# Nanobody variants against Rossellomorea acetaldehyde dehydrogenase

Target, acetaldehyde dehydrogenase from Rossellomorea: MSVSATDAAVGVIKRLREKHGPLLFHQSGGCCDGSAPICLEEGDLLIGDGDVLVGTVSQTPFYMSREQFEYWKAFDILLDVKEGRGGMFSLESAIGVRFVTTSSLKK

Starting nanobody, numbered sequentially rather than by an antibody scheme: QLQLVESGGGLVQAGGSMRLSCAASGSIDGLAMGWHRQAPGKQRELVAAIWRRYTNYDDSVKGRFTISRDNTKNTVYLQMNSLKVEDTAVYYCARPDPLSDEADYWGQGTQVTVSS

Here is the predicted structure of the unmutated complex.
């Protein structure tokens, strides 16, 4: 499993890092393409044994819950951004966009 | 099991202010908490939510409403200023999951009626 980001998502990550400092992504739910990870300041979510580091996009770690990792482990994940409202506490919501993920089967 | 009881609703004139309270039956420290509202014939919608240092407000209430919490009293507040007739609704306290936006626990609701 790997995670990558579109140019649009990288641009938003850089804006958010400039404003908030180091960030993280965490995906704890979702069963379909278009699932939304939460984007928080690093340190605001306790990462523990139930979490898996999937990879890093634009200097920002991307975590999944272990349950989500087991569900998605056969896929590669692409982080994108669209207009709209992100999760209730996700940082990108304040700038009128939402992060989304899509998946593709590995080889 | 967490129980949530709203209070402070009633009748108020447009332009007025009102403060709602939500008393929790147990500790709310570390929990996300929120207020939703449902007007007659409409779906329940998020008004405001608070978790740690994060807050979220619906665009229709930004600058007029303020969510706050007192963890020592296990109580969440919604201060509503510059009230409009369109703010008329039943207001519900809820505990959302901060990672999924889904709420597990809901109060019974308190009616807020804004008259012109």
């Amino acid at each position: 499993m790997s995670v990558s980001a579109t140019d649009a998502a990288v641009g938003v990550i850089k804006r958010l890092r400039e404003k908030h400092g180091p960030l993280l992504f965490h995906q704890s739910g979702g069963c379909c393409d278009g699932s939304a990870p939460i984007c928080l300041e690093e340190g605001d979510l306790l990462i523990g044994d139930g979490d898996v580091l999937v990879g890093t996009v634009s200097q920002t770690p991307f975590y999944m819950s272990r349950e989500q990792f087991e569900y998605w482990k056969a896929f590669d994940i692409l982080l994108d951004v669209k207009e709209g409202r992100g999760g209730m506490f996700s940082l990108e919501s304040a700038i009128g966009v939402r992060f989304v993920t899509t998946s593709s089967l590995k080889k | 099991q967490l129980q949530l009881v709203e209070s402070g609703g009633g009748l108020v004139q447009a332009g007025g202010s009102m403060r709602l309270s939500c008393a929790a039956s147990g500790s709310i420290d570390g929990l996300a908490m929120g207020w939703h509202r449902q007007a007659p014939g409409k779906q329940r919608e998020l008004v405001a939510a608070i978790w740690r240092r994060y807050t979220n407000y619906d665009d229709s209430v930004k600058g007029r409403f303020t969510i706050s919490r007192d963890n020592t009293k296990n109580t969440v507040y919604l201060q509503m200023n510059s009230l409009k007739v369109e703010d008329t609704a039943v207001y519900y306290c809820a505990r959302p999951d901060p990672l999924s936006d889904e709420a597990d626990y809901w109060g019974q609701g308190t009616q807020v009626t804004v008259s012109s």

All structures and binding outcomes below were computed, and none was measured.

Round 1. Tyr54Asn/Asn56Pro was predicted to weaken binding relative to the starting design. In CDR2, Tyr54 had lain against target Leu40, Asp44, Phe89 and Leu91 and hydrogen-bonded to Asp44 and the Glu41 backbone, while Asn56 had hydrogen-bonded to target Arg85 and the Met88 backbone. The variant could not be placed reliably. Losing either the aromatic ring or the amide at 56 could have been responsible.

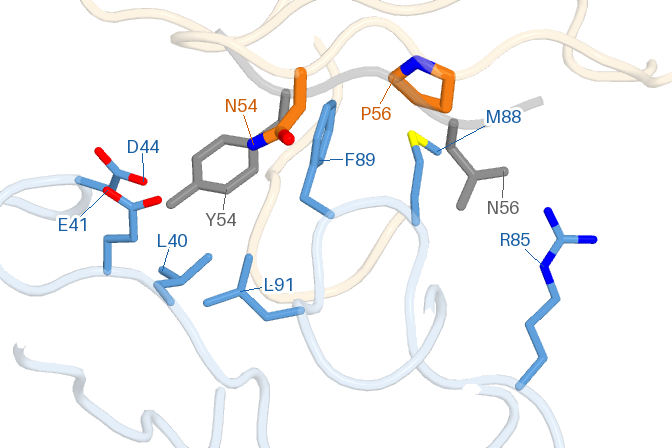
Tyr54Asn/Asn56Pro, with old side chains in gray, new ones in orange, and target residues including Asp44, Met88 and Phe89 in blue. Only one of the repeated predictions is pictured each time, with dashes for its possible hydrogen bonds; the description keeps to bonds found in a majority of the models.

Round 2. With Pro98Ile/Ser100Thr the modelled interface improved, and this variant became the current lead. In CDR3, Ile98 rested on target Phe89 as proline had, and neither residue at 100 made a lasting contact. Binder Trp51 gained contact with target Asp44 and binder Arg52 formed a salt bridge to it, while Tyr54 lost target Leu40 and Tyr57 lost its backbone hydrogen bond to target Arg85. Removing the proline may have let the binder settle differently, but the substitutions were not tested separately.

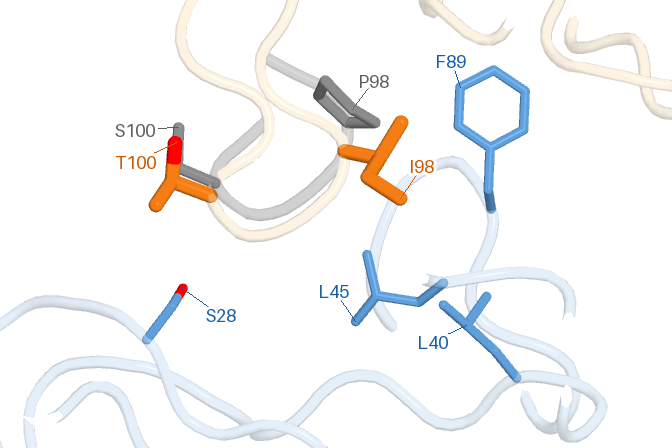
Pro98Ile/Ser100Thr with target Ser28, Leu40, Leu45 and Phe89.

Round 3. Arg52Trp/Asn56Phe was expected to give a weaker binder than the current lead. Arg52 had held target Asp44 through a salt bridge and a backbone hydrogen bond, whereas Trp52 found no consistent partner. Phe56 lay against target Arg85, Met88 and Phe89 but gave up the hydrogen bond to the Met88 backbone. The added aromatic surface apparently did not repay what the pair removed.

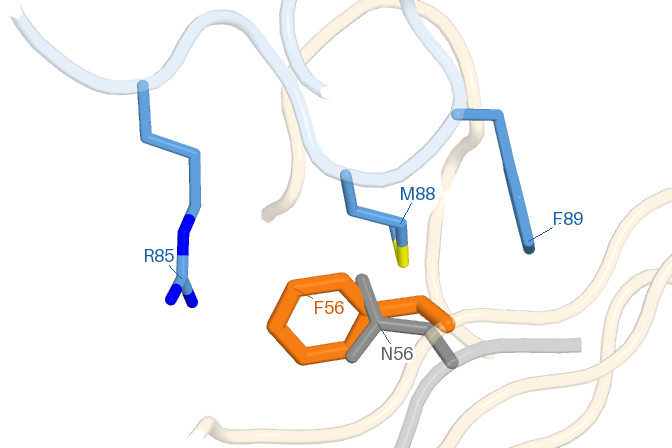
Asn56Phe with target Arg85, Met88 and Phe89.

Round 4. Asn56Lys was predicted to weaken binding greatly. Lysine only grazed target Met88, Phe89 and Ser93, the hydrogen bond to the Met88 backbone disappeared, and binder Arg52 lost its salt bridge. A short amide probably fits this spot better than a long, positive side chain, especially with target Arg85 nearby.

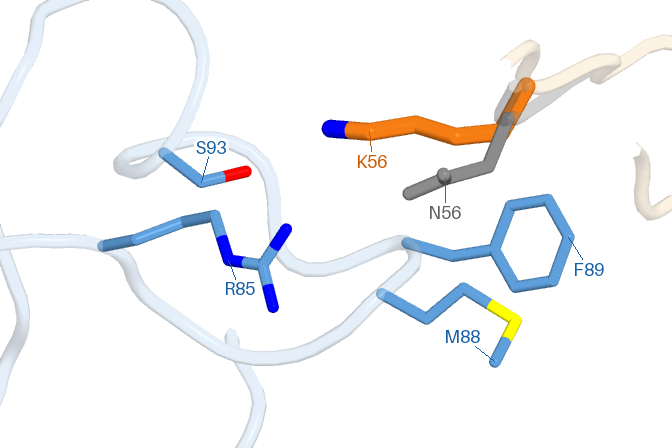
Asn56Lys with target Arg85, Met88, Phe89 and Ser93.

Round 5. With Arg53Ala/Asn56Gln the modelled interface deteriorated sharply. Arg53 had formed salt bridges with target Glu41 and Asp44, which alanine cannot do, and glutamine carries the amide of position 56 one carbon further out. No dependable binding geometry emerged, and either change could have caused the loss.

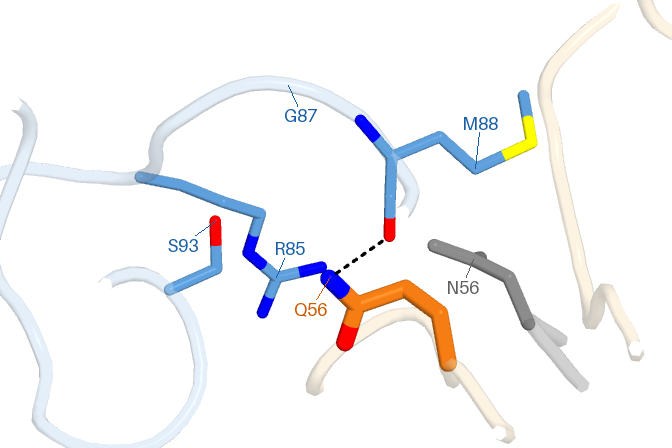
Asn56Gln with target Arg85, Gly87, Met88 and Ser93.

Round 6. Tyr54Thr/Ile98Glu was expected to make a much weaker binder. Both original residues had touched target Phe89, and the variant had no well-defined placement. Threonine lacks the reach of tyrosine, and glutamate would bring a charge beside a nonpolar ring, so both may have harmed the same patch.

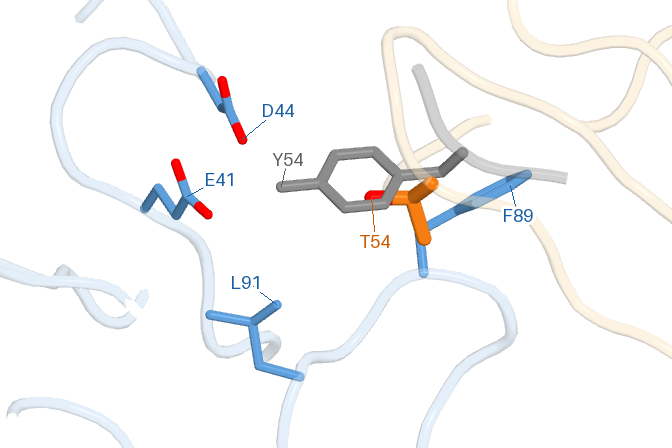
Tyr54Thr with target Glu41, Asp44, Phe89 and Leu91.

Round 7. Tyr54Leu was predicted to weaken binding. Leucine kept the contact with target Phe89 but lost Leu91 and the hydrogen bond to Asp44. This single substitution suggested that hydrophobicity alone is insufficient here, where tyrosine offers a ring to the nonpolar residues and a hydroxyl to the neighbouring acid.

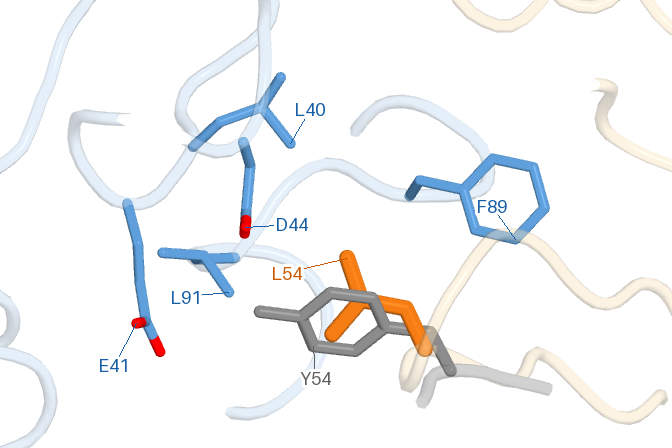
Tyr54Leu with target Leu40, Glu41, Asp44, Phe89 and Leu91.

Round 8. The modelled interface deteriorated severely with Trp51Leu. This CDR2 tryptophan had spanned target Leu40, Asp44 and Phe89, and without it the binder's position became uncertain. Leucine was probably too small to cover the surface that the broad indole ring had.

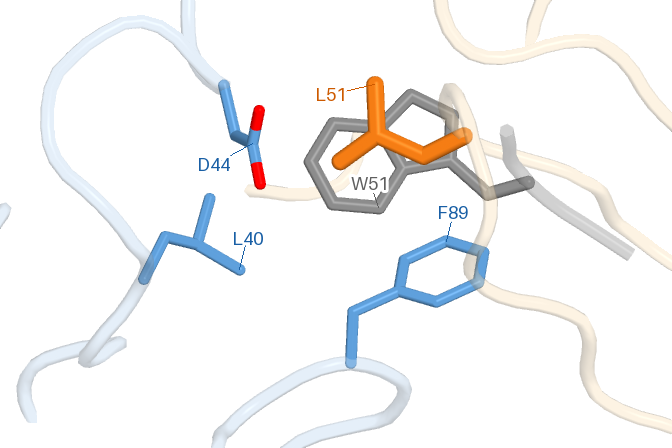
Trp51Leu with target Leu40, Asp44 and Phe89.

Round 9. Arg52Tyr was expected to yield a far weaker binder. The arginine that had engaged target Asp44 was gone, and no trustworthy complex was obtained. A bulky, rigid ring may fit poorly beside this target loop, although the contacts could not establish the cause.

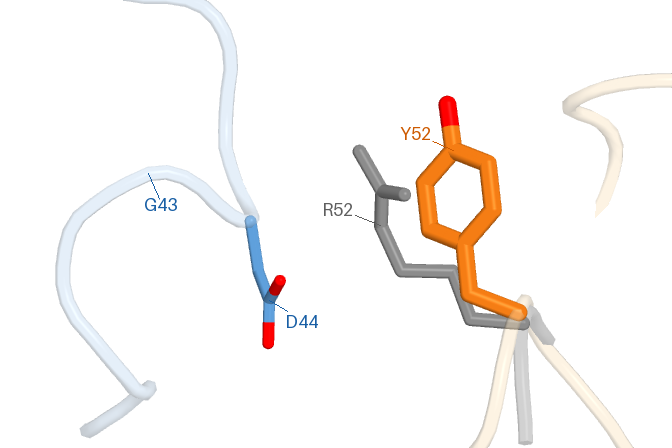
Arg52Tyr with target Gly43 and Asp44.

Round 10. Leu99Gln/Thr100His was predicted to weaken binding by a wide margin. Leu99 had only brushed target His26, Ser28, Ile38 and Leu45, and Thr100 had no regular partner, yet the variant could not be positioned with confidence. The light nonpolar contact may have mattered more than it appeared to, or histidine may have disturbed CDR3.

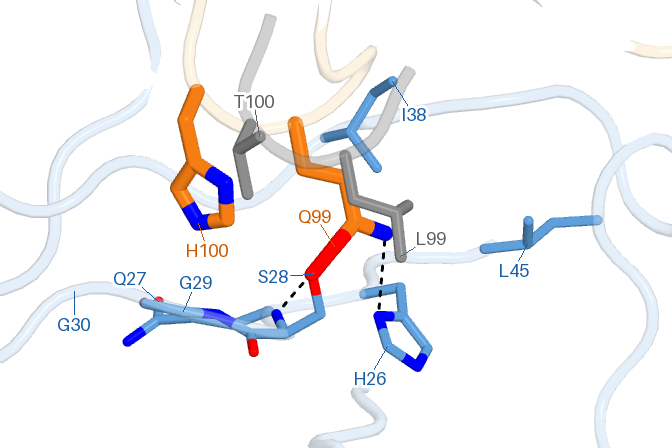
Leu99Gln/Thr100His with target residues including His26, Ser28, Ile38 and Leu45.

Round 11. Ala32Ile made the modelled interface deteriorate steeply. This CDR1 alanine had sat just within reach of target Phe89, and the variant gave no reliable arrangement. There may be too little room there for a larger, branched side chain.

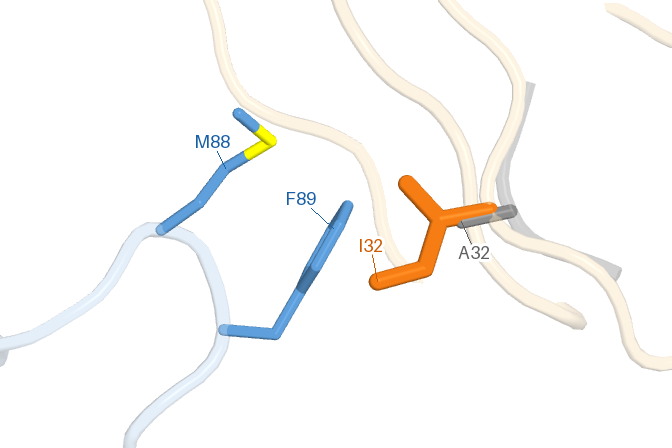
Ala32Ile, laid onto the earlier design's pose, with target Met88 and Phe89.

Round 12. Arg52Asn was expected to produce a weaker binder. Asparagine made only glancing contact with target Asp44, without the salt bridge or backbone hydrogen bond. A new salt bridge appeared between binder Asp59 and target Arg85, so the effects were not confined to the substituted site, and the cause of the decline remained open.

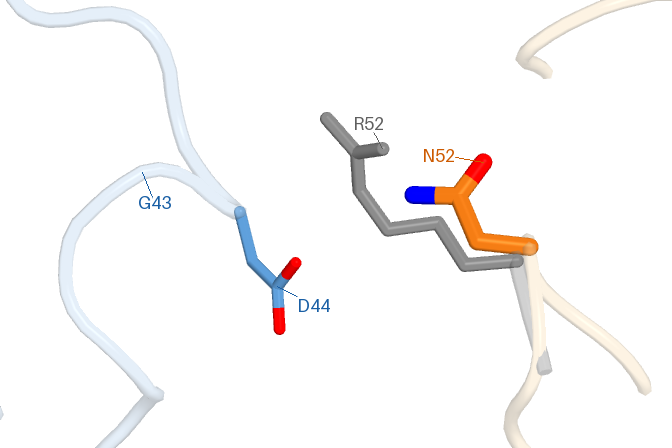
Arg52Asn with target Gly43 and Asp44.

Round 13. Tyr57Arg was predicted to weaken binding. At this CDR2 position, both residues merely skimmed target Arg85. Repulsion between the arginines is plausible, but the contacts showed no change that explained the result.

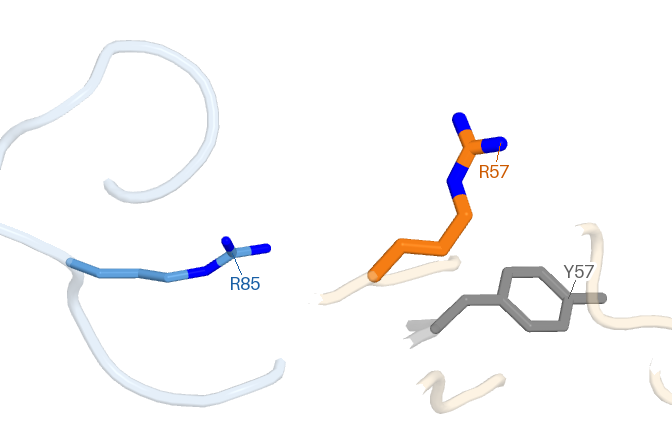
Tyr57Arg with target Arg85.

Round 14. With Tyr54Phe/Ile98Leu the modelled interface deteriorated greatly. Phenylalanine lacks the hydroxyl for hydrogen bonding to target Asp44, and leucine would present a differently branched shape to target Phe89. Although both substitutions were conservative, the variant had no convincing placement, and their effects could not be separated.

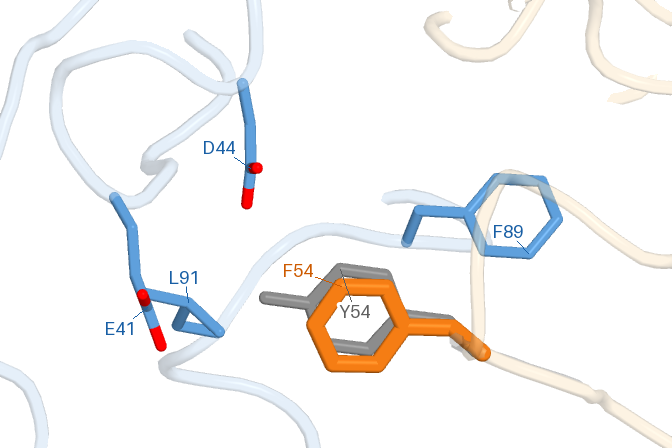
Tyr54Phe, laid onto the earlier design's pose, with target Glu41, Asp44, Phe89 and Leu91.

Round 15. Pro96Ile was predicted to strengthen binding, and it joined Pro98Ile/Ser100Thr in the current lead. Like proline, isoleucine at this CDR3 position lay against target Met88. The only new feature was the approach of binder Lys62 to target Arg85, a pairing of like charges that was unlikely to help. A better nonpolar fit or a less constrained loop may explain the gain.

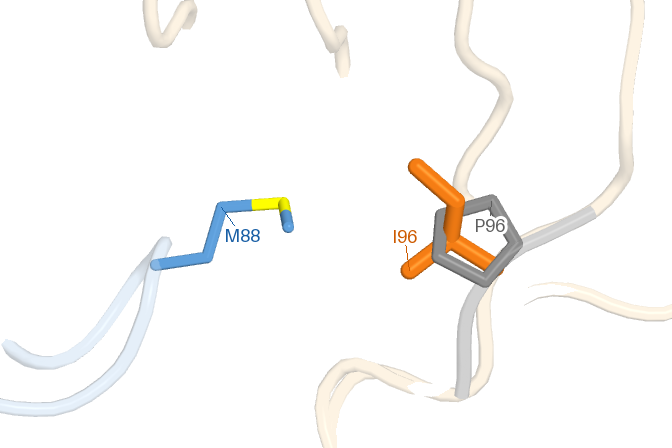
Pro96Ile with target Met88.

Round 16. Arg52Asp left predicted binding about the same and was not carried forward. It removed the salt bridge and hydrogen bond to target Asp44 and set a negative charge near that acid. The contacts did not explain this tolerance, which argued against an essential salt bridge at 52, at least with Ile96 present.

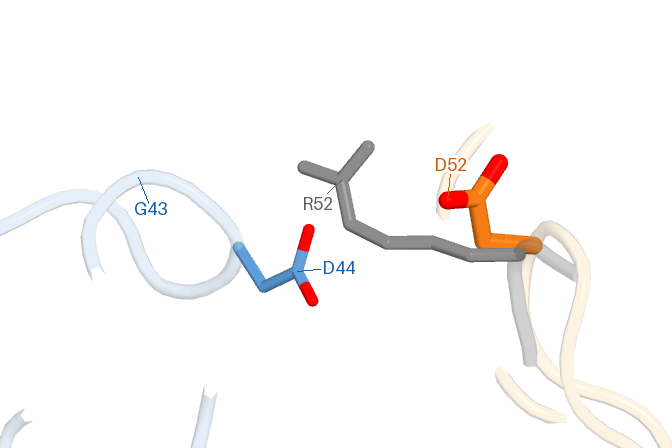
Arg52Asp with target Gly43 and Asp44.

Round 17. Tyr54Arg/Asp104Gly was expected to give a weaker binder than the current lead. Arg54 stayed against target Phe89 and formed salt bridges with Glu41 and Asp44, while CDR3 position 104 had no persistent contact before or after. Either those charge pairs were a poor exchange for tyrosine, or glycine may have loosened the loop.

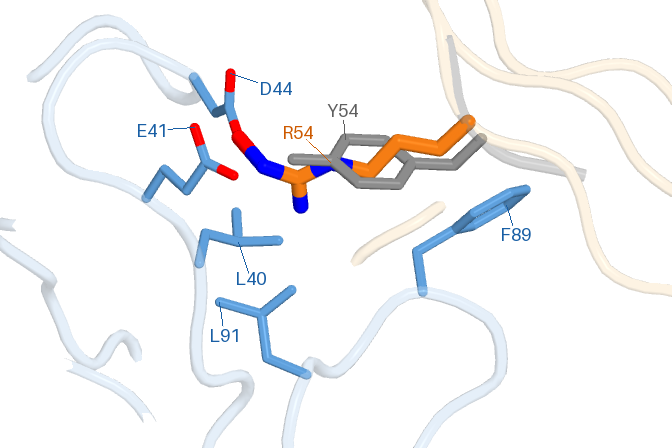
Tyr54Arg with target Leu40, Glu41, Asp44, Phe89 and Leu91.

The best variant in the series was the lead from round 15, carrying Pro96Ile/Pro98Ile/Ser100Thr. It was expected to be a much stronger binder than the starting design, and its interface was modelled with moderate confidence.

Final sequence: QLQLVESGGGLVQAGGSMRLSCAASGSIDGLAMGWHRQAPGKQRELVAAIWRRYTNYDDSVKGRFTISRDNTKNTVYLQMNSLKVEDTAVYYCARIDILTDEADYWGQGTQVTVSS

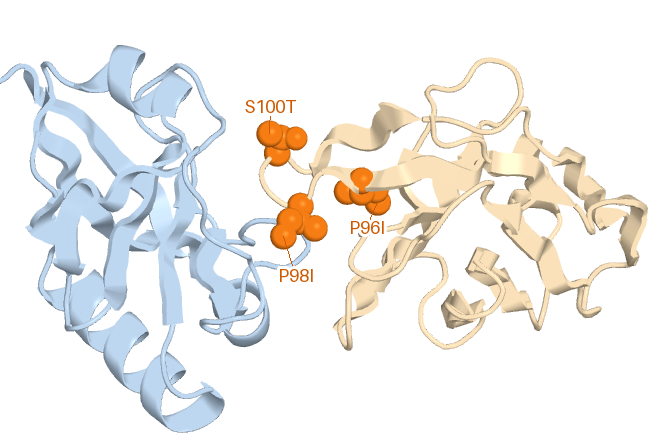
The whole final complex, with the target in pale blue, the binder in pale orange and side chains that differ from the start as orange spheres.

The predictions favored a binder that covers target Met88 and Phe89 with nonpolar side chains and offers polar partners to target Glu41 and Asp44. On the binder, that meant a large aromatic at 51, tyrosine at 54, and asparagine at 56 reaching the target backbone. Isoleucine was preferred to proline at 96, and also at 98 when accompanied by Thr100. Binder Arg53 supplied salt bridges and Leu99 nonpolar contact, though each was changed only as part of a pair. Binder Leu46, Ala49 and Asp101 also met target Met88 but were never varied.

The predictions disfavored added bulk at binder position 32, a smaller residue at 51, lysine at 56, arginine at 57 and every variant that replaced Tyr54. At 52, arginine and aspartate fared similarly, while variants with asparagine or an aromatic ring fared worse, so charge pairing alone was a poor guide to what this target prefers.